The target is RemB, an extracellular matrix regulator from Bacillus, shown here as what may be a single domain.

Target sequence: MYISIGGDQVVKAKDLLAVLDCQTVKNSSSVQEFLGKWPVKPIQIGTDTCKSIVVTANHIYFSPLSSSTLIKRSKRGPLYD

Starting antibody Fv, numbered sequentially along each chain: VH: EVQLVESGGGLVQPGGSLRLSCAASGFSVDDYSIHWVRQAPGKGLEWVASIDLLEDSTSYADSVKGRFTISADTSKNTAYLQMNSLRAEDTAVYYCARRGNPGLLYWGQGTLVTVSS VL: DIQMTQSPSSLSASVGDRVTITCRASQSIYDNLAWYQQKPGKAPKLLIYSASNLQSGVPSRFSGSRSGTDFTLTISSLQPEDFATYYCQQGLVLPLTFGQGTKVEIK

The predicted pose of the binder on its target:
Amino acid sequence: MYISIGGDQVVKAKDLLAVLDCQTVKNSSSVQEFLGKWPVKPIQIGTDTCKSIVVTANHIYFSPLSSSTLIKRSKRGPLYD
Amino acid sequence: EVQLVESGGGLVQPGGSLRLSCAASGFSVDDYSIHWVRQAPGKGLEWVASIDLLEDSTSYADSVKGRFTISADTSKNTAYLQMNSLRAEDTAVYYCARRGNPGLLYWGQGTLVTVSS
Amino acid sequence: DIQMTQSPSSLSASVGDRVTITCRASQSIYDNLAWYQQKPGKAPKLLIYSASNLQSGVPSRFSGSRSGTDFTLTISSLQPEDFATYYCQQGLVLPLTFGQGTKVEIK
């Protein structure tokens, strides 16, 4: 199952490790440290501000879609998790 | 051609209300967030509010929360800023803007709001 | 919120001078930094997006760079039409925040 994370970008639901609110980049030192240590720069999706941080096995994305939108798309009951 | 045209500014007493309009052409307000940015006379730029219809979300600067409401009418391709309980410090030129490739590429001409007794 | 500290507040320069304006973010914003030019009575005009990309129609004497959380706008040879106020702006997260501006005046 694939989840659209904004623009043309999709990720496999099984590869999705975490979805964080972009506001945590302002107020969470653990998020700031995690992003700073990630070996590749986050990939900006589209032209709008970041609403969610999408963490996959290979890449981190800054998505213009909210974490609640992406979590809702990834959870359609037990069959989608 | 992308264009934004603000209207609705004017002179209002403290505690009064105004509604600003931002008429968009060359793109759909459904597809891009619209931002209001203001500039008090002789001062810098201050972001005020934004609406993102794709995410059904609105956001406000702390200085205006509870007093200002941003909205949009997709059938008119227009965004609005309802300003209530106006204060002298709300006196500014109000711009609406849309993003380009990161950054606010498209700006209207601005509309002046003066809050004075 | 992410604060943008811009310096200097103003500067005086002559036509032909190299002008440098700096902006510091209070935390990492990656390349999500824009520079604007504003002339009196006009809306801001986007010059640089994504820290270093020149917006279409902007003269090549304008350039932007980033080192960590420090951002620089450079005008390599100031022209008469460049006397204006310049703003940086972070676009990573809401609220969007601007530097306080740098007024470039004729000496």

All structures and outcomes described here came from computational prediction, and none was measured experimentally.

## Round 1: heavy E55L + light Y30L

Heavy E55, in CDR-H2, packed against target K51 and L65 and hydrogen-bonded to S66 and T69. Light Y30, in CDR-L1, rested on target P42 and F62. With both changed to leucine, the design was far less likely to bind, by the model, and could not be placed reliably. Leucine has neither glutamate's hydrogen-bonding group nor tyrosine's ring, so either loss could have been responsible.

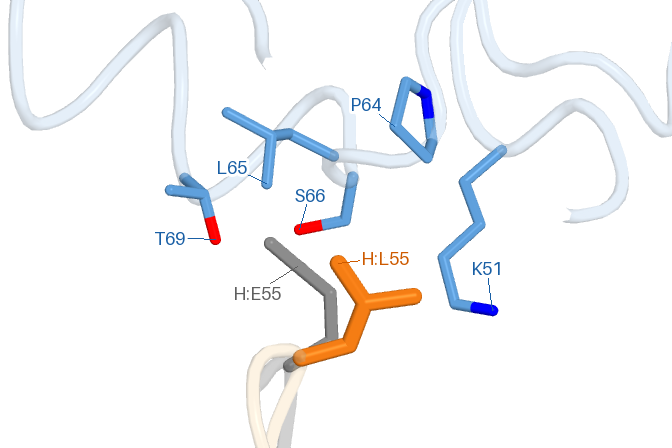
Heavy E55L overlaid on the parent pose near target K51, L65, S66 and T69, with the old side chain gray, the new one orange and target residues blue. Dashes in these pictures mark polar contacts in a single prediction; a bond that most other predictions lack is treated as absent in the text.

## Round 2: heavy E55Q

This substitution changed only the glutamate that bonded to target S66 and T69. The variant was predicted to bind worse, and its position on the target was uncertain. Glutamine keeps the size and polarity but drops the charge, suggesting that this site favors a carboxylate, a stronger hydrogen-bond acceptor.

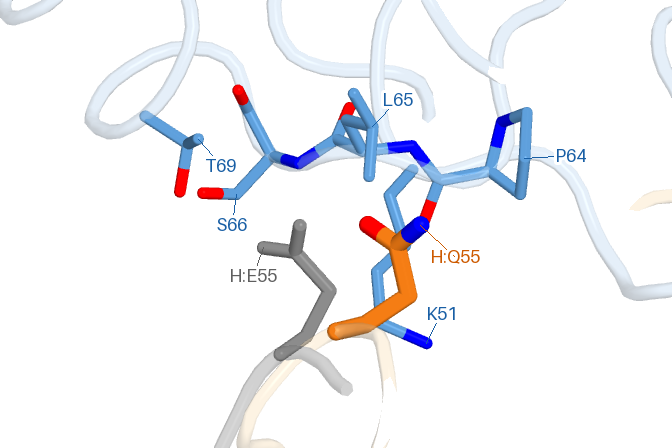
Heavy E55Q overlaid on the parent pose near target K51, L65, S66 and T69.

## Round 3: light N32R

Light N32, in CDR-L1, only grazed target Q44. The modelled interface deteriorated with arginine, and no dependable binding geometry emerged. A long, charged side chain may have been hard to accommodate, though the contacts did not establish a cause.

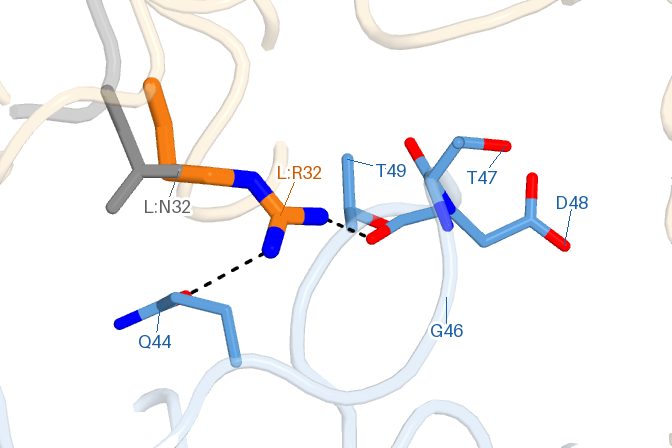
Light N32R beside target Q44, T47, D48 and T49.

## Round 4: heavy S57P

Heavy S57, in CDR-H2, made marginal contact with target K51. Proline was predicted to be damaging. Its contact with K51 was equally faint, so the explanation may lie in the backbone, which proline constrains close to heavy E55.

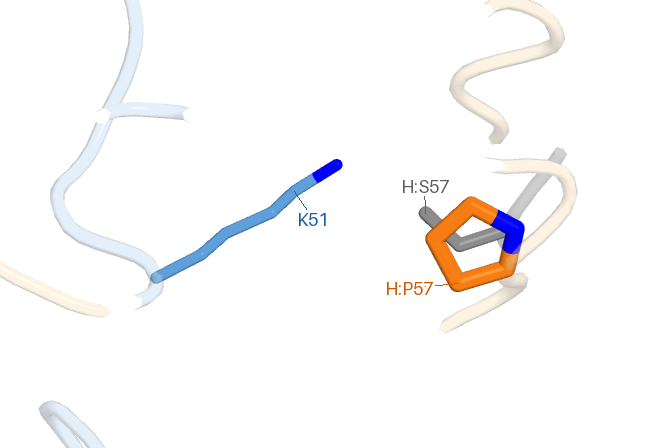
Heavy S57P beside target K51.

## Round 5: light L92E

Light L92, in CDR-L3, lay against target V25 and F62 and shared a backbone hydrogen bond with C50. By the model, the glutamate variant was much less likely to bind. It had no well-defined placement, probably because burying a charge against nonpolar side chains is costly.

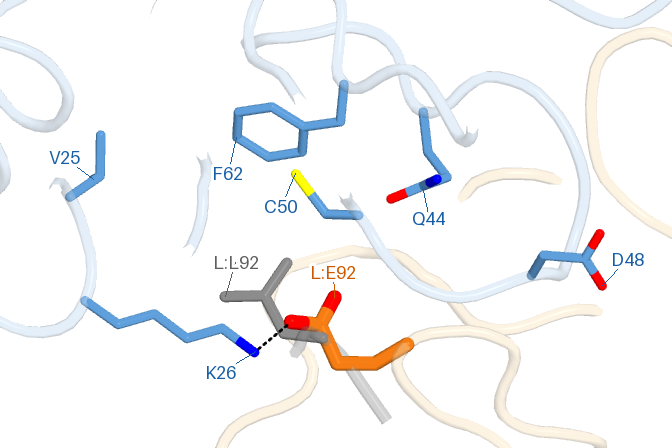
Light L92E near target V25, C50 and F62.

## Round 6: heavy S57N + light Q27L

Heavy S57 still only brushed target K51, while light Q27, in CDR-L1, hydrogen-bonded to the backbone of target V25. The modelled interface improved, and this pair was carried into the parent sequence. Heavy N57 packed against target K51, and light L27 against K26. Lysine's long hydrocarbon stem offers a packing surface, which may explain the gain, but neither substitution was tested alone.

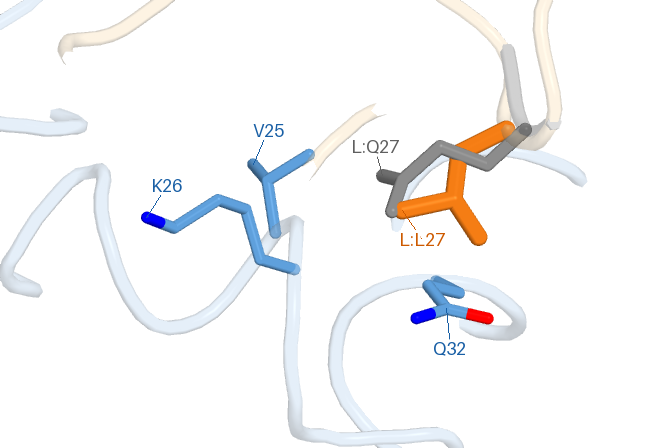
Light Q27L near target V25, K26 and Q32.

## Round 7: heavy R99Y

Heavy R99, in CDR-H3, hydrogen-bonded to target T47 and both packed and formed a salt bridge with D48. Tyrosine was predicted to be advantageous and joined the parent sequence. It lay against target D48 and T49. A broad ring covering this loop apparently outweighed the salt bridge, whose benefit can be offset by the cost of stripping water from both charges.

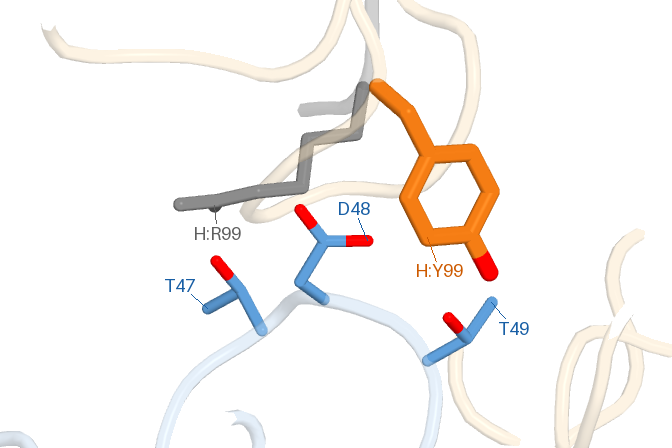
Heavy R99Y beside target T47, D48 and T49.

## Round 8: light L92Y

In the parent sequence, light L92 packed against target F62 and kept its backbone bond to C50. Tyrosine was predicted to be tolerated, with no clear gain, and was not kept. The backbone bond survived, but the pose shifted and the ring met target C22, K26 and C50. Among other changes, heavy H35 gained a hydrogen bond to target D48, while light D1 lost its salt bridge to target K26. Alongside round 5, this suggested that the site accepts different largely nonpolar side chains.

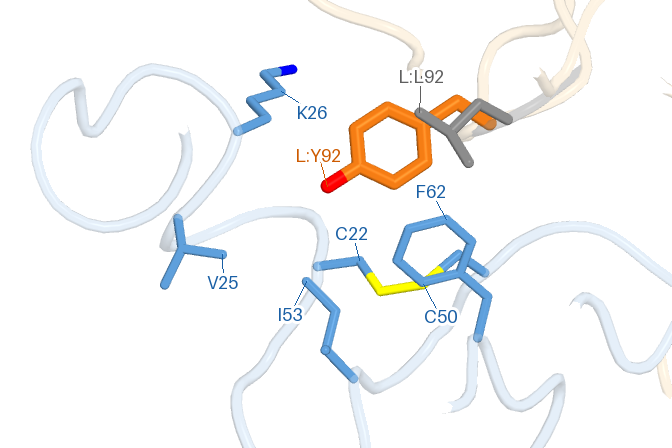
Light L92Y among target C22, V25, K26, C50 and F62.

## Round 9: light N32Q + light G91Y

Light N32 by now hydrogen-bonded to target Q44, and light G91, in CDR-L3, sat at the edge of target T49. The double variant was predicted to bind far worse. Light Q32 kept the bond and reached target F62, while light Y91 merely skimmed target Q44, T49 and C50. Heavy N101 lost a backbone bond to target T47. These changes hardly explained so large a drop, although replacing glycine may have strained the loop.

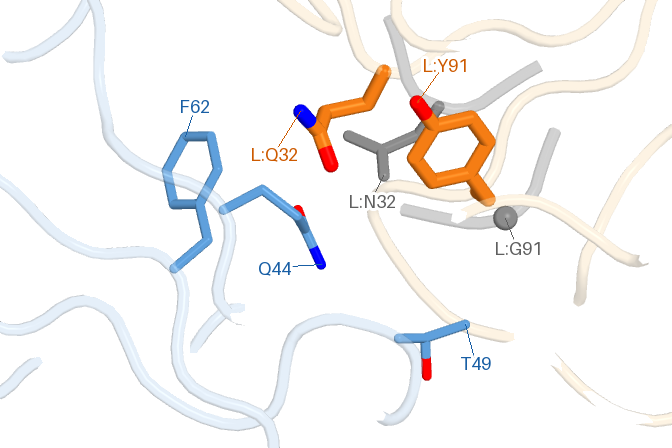
Light N32Q + light G91Y near target Q44, T49 and F62.

## Round 10: heavy S33N

Heavy S33, in CDR-H1, hydrogen-bonded to target D48. Asparagine made the design more likely to bind, by the model, and entered the parent sequence. It kept the bond and added packing against D48. Heavy H35 also bonded to target D48, and the heavy G100 backbone replaced that of N101 in bonding to target T47, though some packing on target K51 and T49 was lost. Surrounding the aspartate more closely with hydrogen-bond donors probably helped.

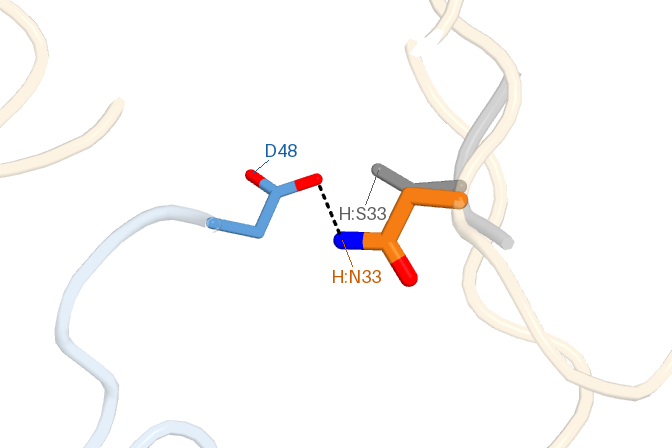
Heavy S33N beside target D48.

## Round 11: light Y30F

The ring of light Y30 covered target P42 and F62. Removing its hydroxyl left predicted binding about the same, and the parent sequence kept tyrosine. Phenylalanine preserved both contacts and added target L35, implying that the hydroxyl contributed little on this hydrophobic patch.

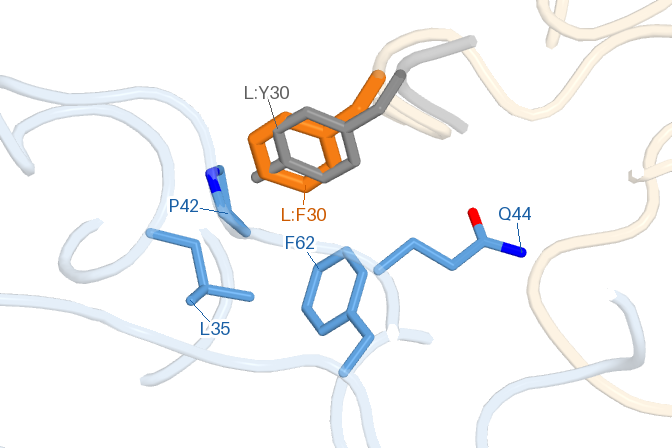
Light Y30F near target L35, P42 and F62.

## Round 12: heavy P102Y + light G91K

Heavy P102, in CDR-H3, rested on target T47, and light G91 had little contact beyond grazing target T49. The modelled interface deteriorated. Heavy Y102 packed against target G46 and T47, and light K91 bonded to the backbone of target T47 and D48. However, heavy G100 lost its bond to target T47, and light L94 lost its packing on target T49. The larger side chains may have disturbed the fit around this loop, though their effects could not be separated.

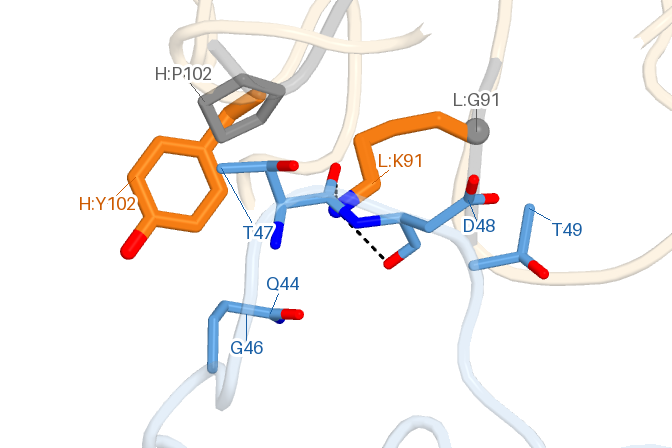
Light G91K + heavy P102Y around target G46, T47, D48 and T49.

## Round 13: light L27W

At this stage light L27 lay only loosely against target V25, K26 and Q32. The tryptophan variant was predicted to bind worse. Its ring packed against target V25 and Q32, but light V93 lost contact with target V25 and heavy G100 lost its bond to target T47. The extra bulk seemed to come at the expense of existing contacts.

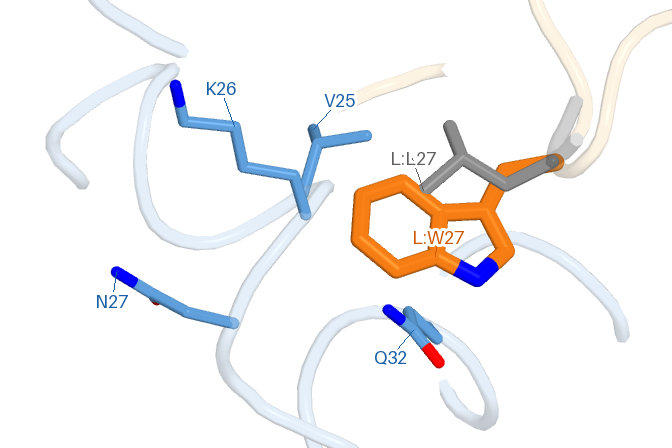
Light L27W near target V25, K26 and Q32.

## Round 14: light L94T

Light L94, in CDR-L3, bonded through its backbone to target Q23 and K26 and packed against T49. The modelled interface was about as good with threonine, which was not carried forward. The backbone bonds remained, a new hydrogen bond to target Q23 replaced the T49 packing, and heavy D52 and N57 gained packing on target K51. The trade appeared to be even.

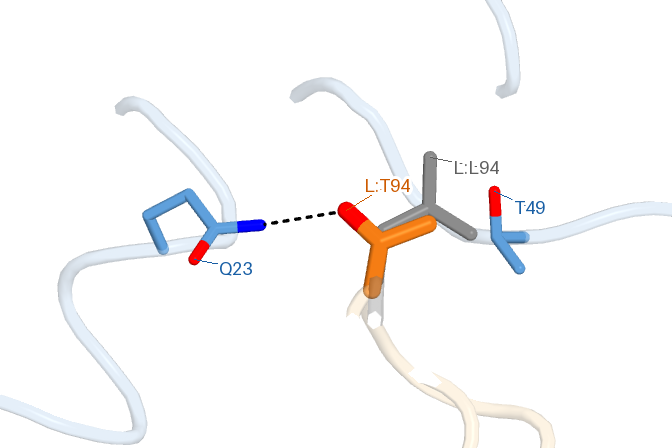
Light L94T near target Q23 and T49.

## Round 15: heavy P102Q + light Y30S

Heavy P102 sat against target T47, and light Y30 against target P42 and F62. Together these substitutions were predicted to be damaging. Heavy Q102 packed against target Q44 and T47 and bonded to the G46 backbone, but light S30 scarcely reached target K41, P42 and F62. Light I2 and L94 also lost packing. Uncovering the hydrophobic patch was a plausible cause, as was losing proline's rigidity.

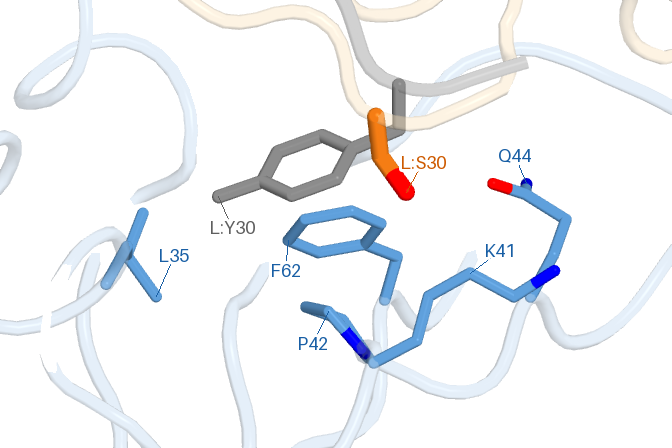
Light Y30S near target K41, P42 and F62.

## The resulting design

The best design came from round 10 and carried heavy S33N + heavy S57N + heavy R99Y + light Q27L. It was predicted to bind far better than the start, with a confidently modelled interface.

Final sequence: VH: EVQLVESGGGLVQPGGSLRLSCAASGFSVDDYNIHWVRQAPGKGLEWVASIDLLEDNTSYADSVKGRFTISADTSKNTAYLQMNSLRAEDTAVYYCARYGNPGLLYWGQGTLVTVSS VL: DIQMTQSPSSLSASVGDRVTITCRASLSIYDNLAWYQQKPGKAPKLLIYSASNLQSGVPSRFSGSRSGTDFTLTISSLQPEDFATYYCQQGLVLPLTFGQGTKVEIK

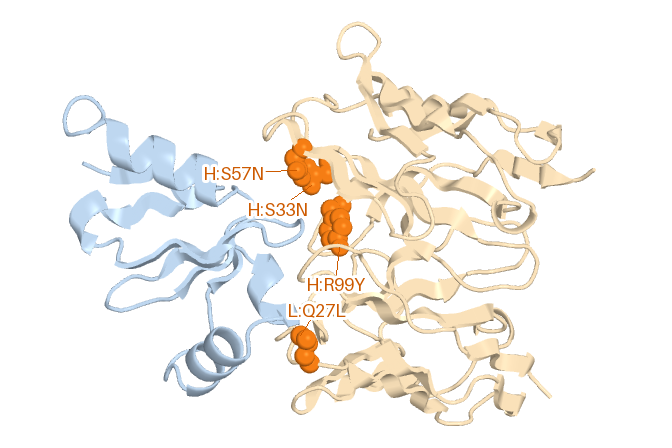
The final complex, with the target pale blue, the binder pale orange and side chains that differ from the start as orange spheres.

On the heavy chain, the predictions favored enclosing the target's T47–T49 loop with neutral groups: hydrogen-bond donors at heavy N33 and H35, a ring at heavy Y99 and a backbone bond from heavy G100. They also favored a carboxylate at heavy 55 for target S66 and T69, where even glutamine fell short.

On the light chain, they favored largely nonpolar side chains around target F62, with tyrosine or phenylalanine at light 30 and leucine or tyrosine at light 92. Backbone bonds from light 92 and 94 held target C50, Q23 and K26, and light 94 accepted leucine or threonine. Heavy D52, light D1 and light D31 paired with target K51, K26 and K41, respectively, but were never varied. Heavy N57 and light L27 were supported only as a pair.

The predictions argued against glutamate at light 92, arginine at light 32, tryptophan at light 27 and proline at heavy 57. Replacing light G91 or heavy P102 also fared poorly, though only in double substitutions. Added contacts did not guarantee a better prediction, especially when they came with losses around target T47.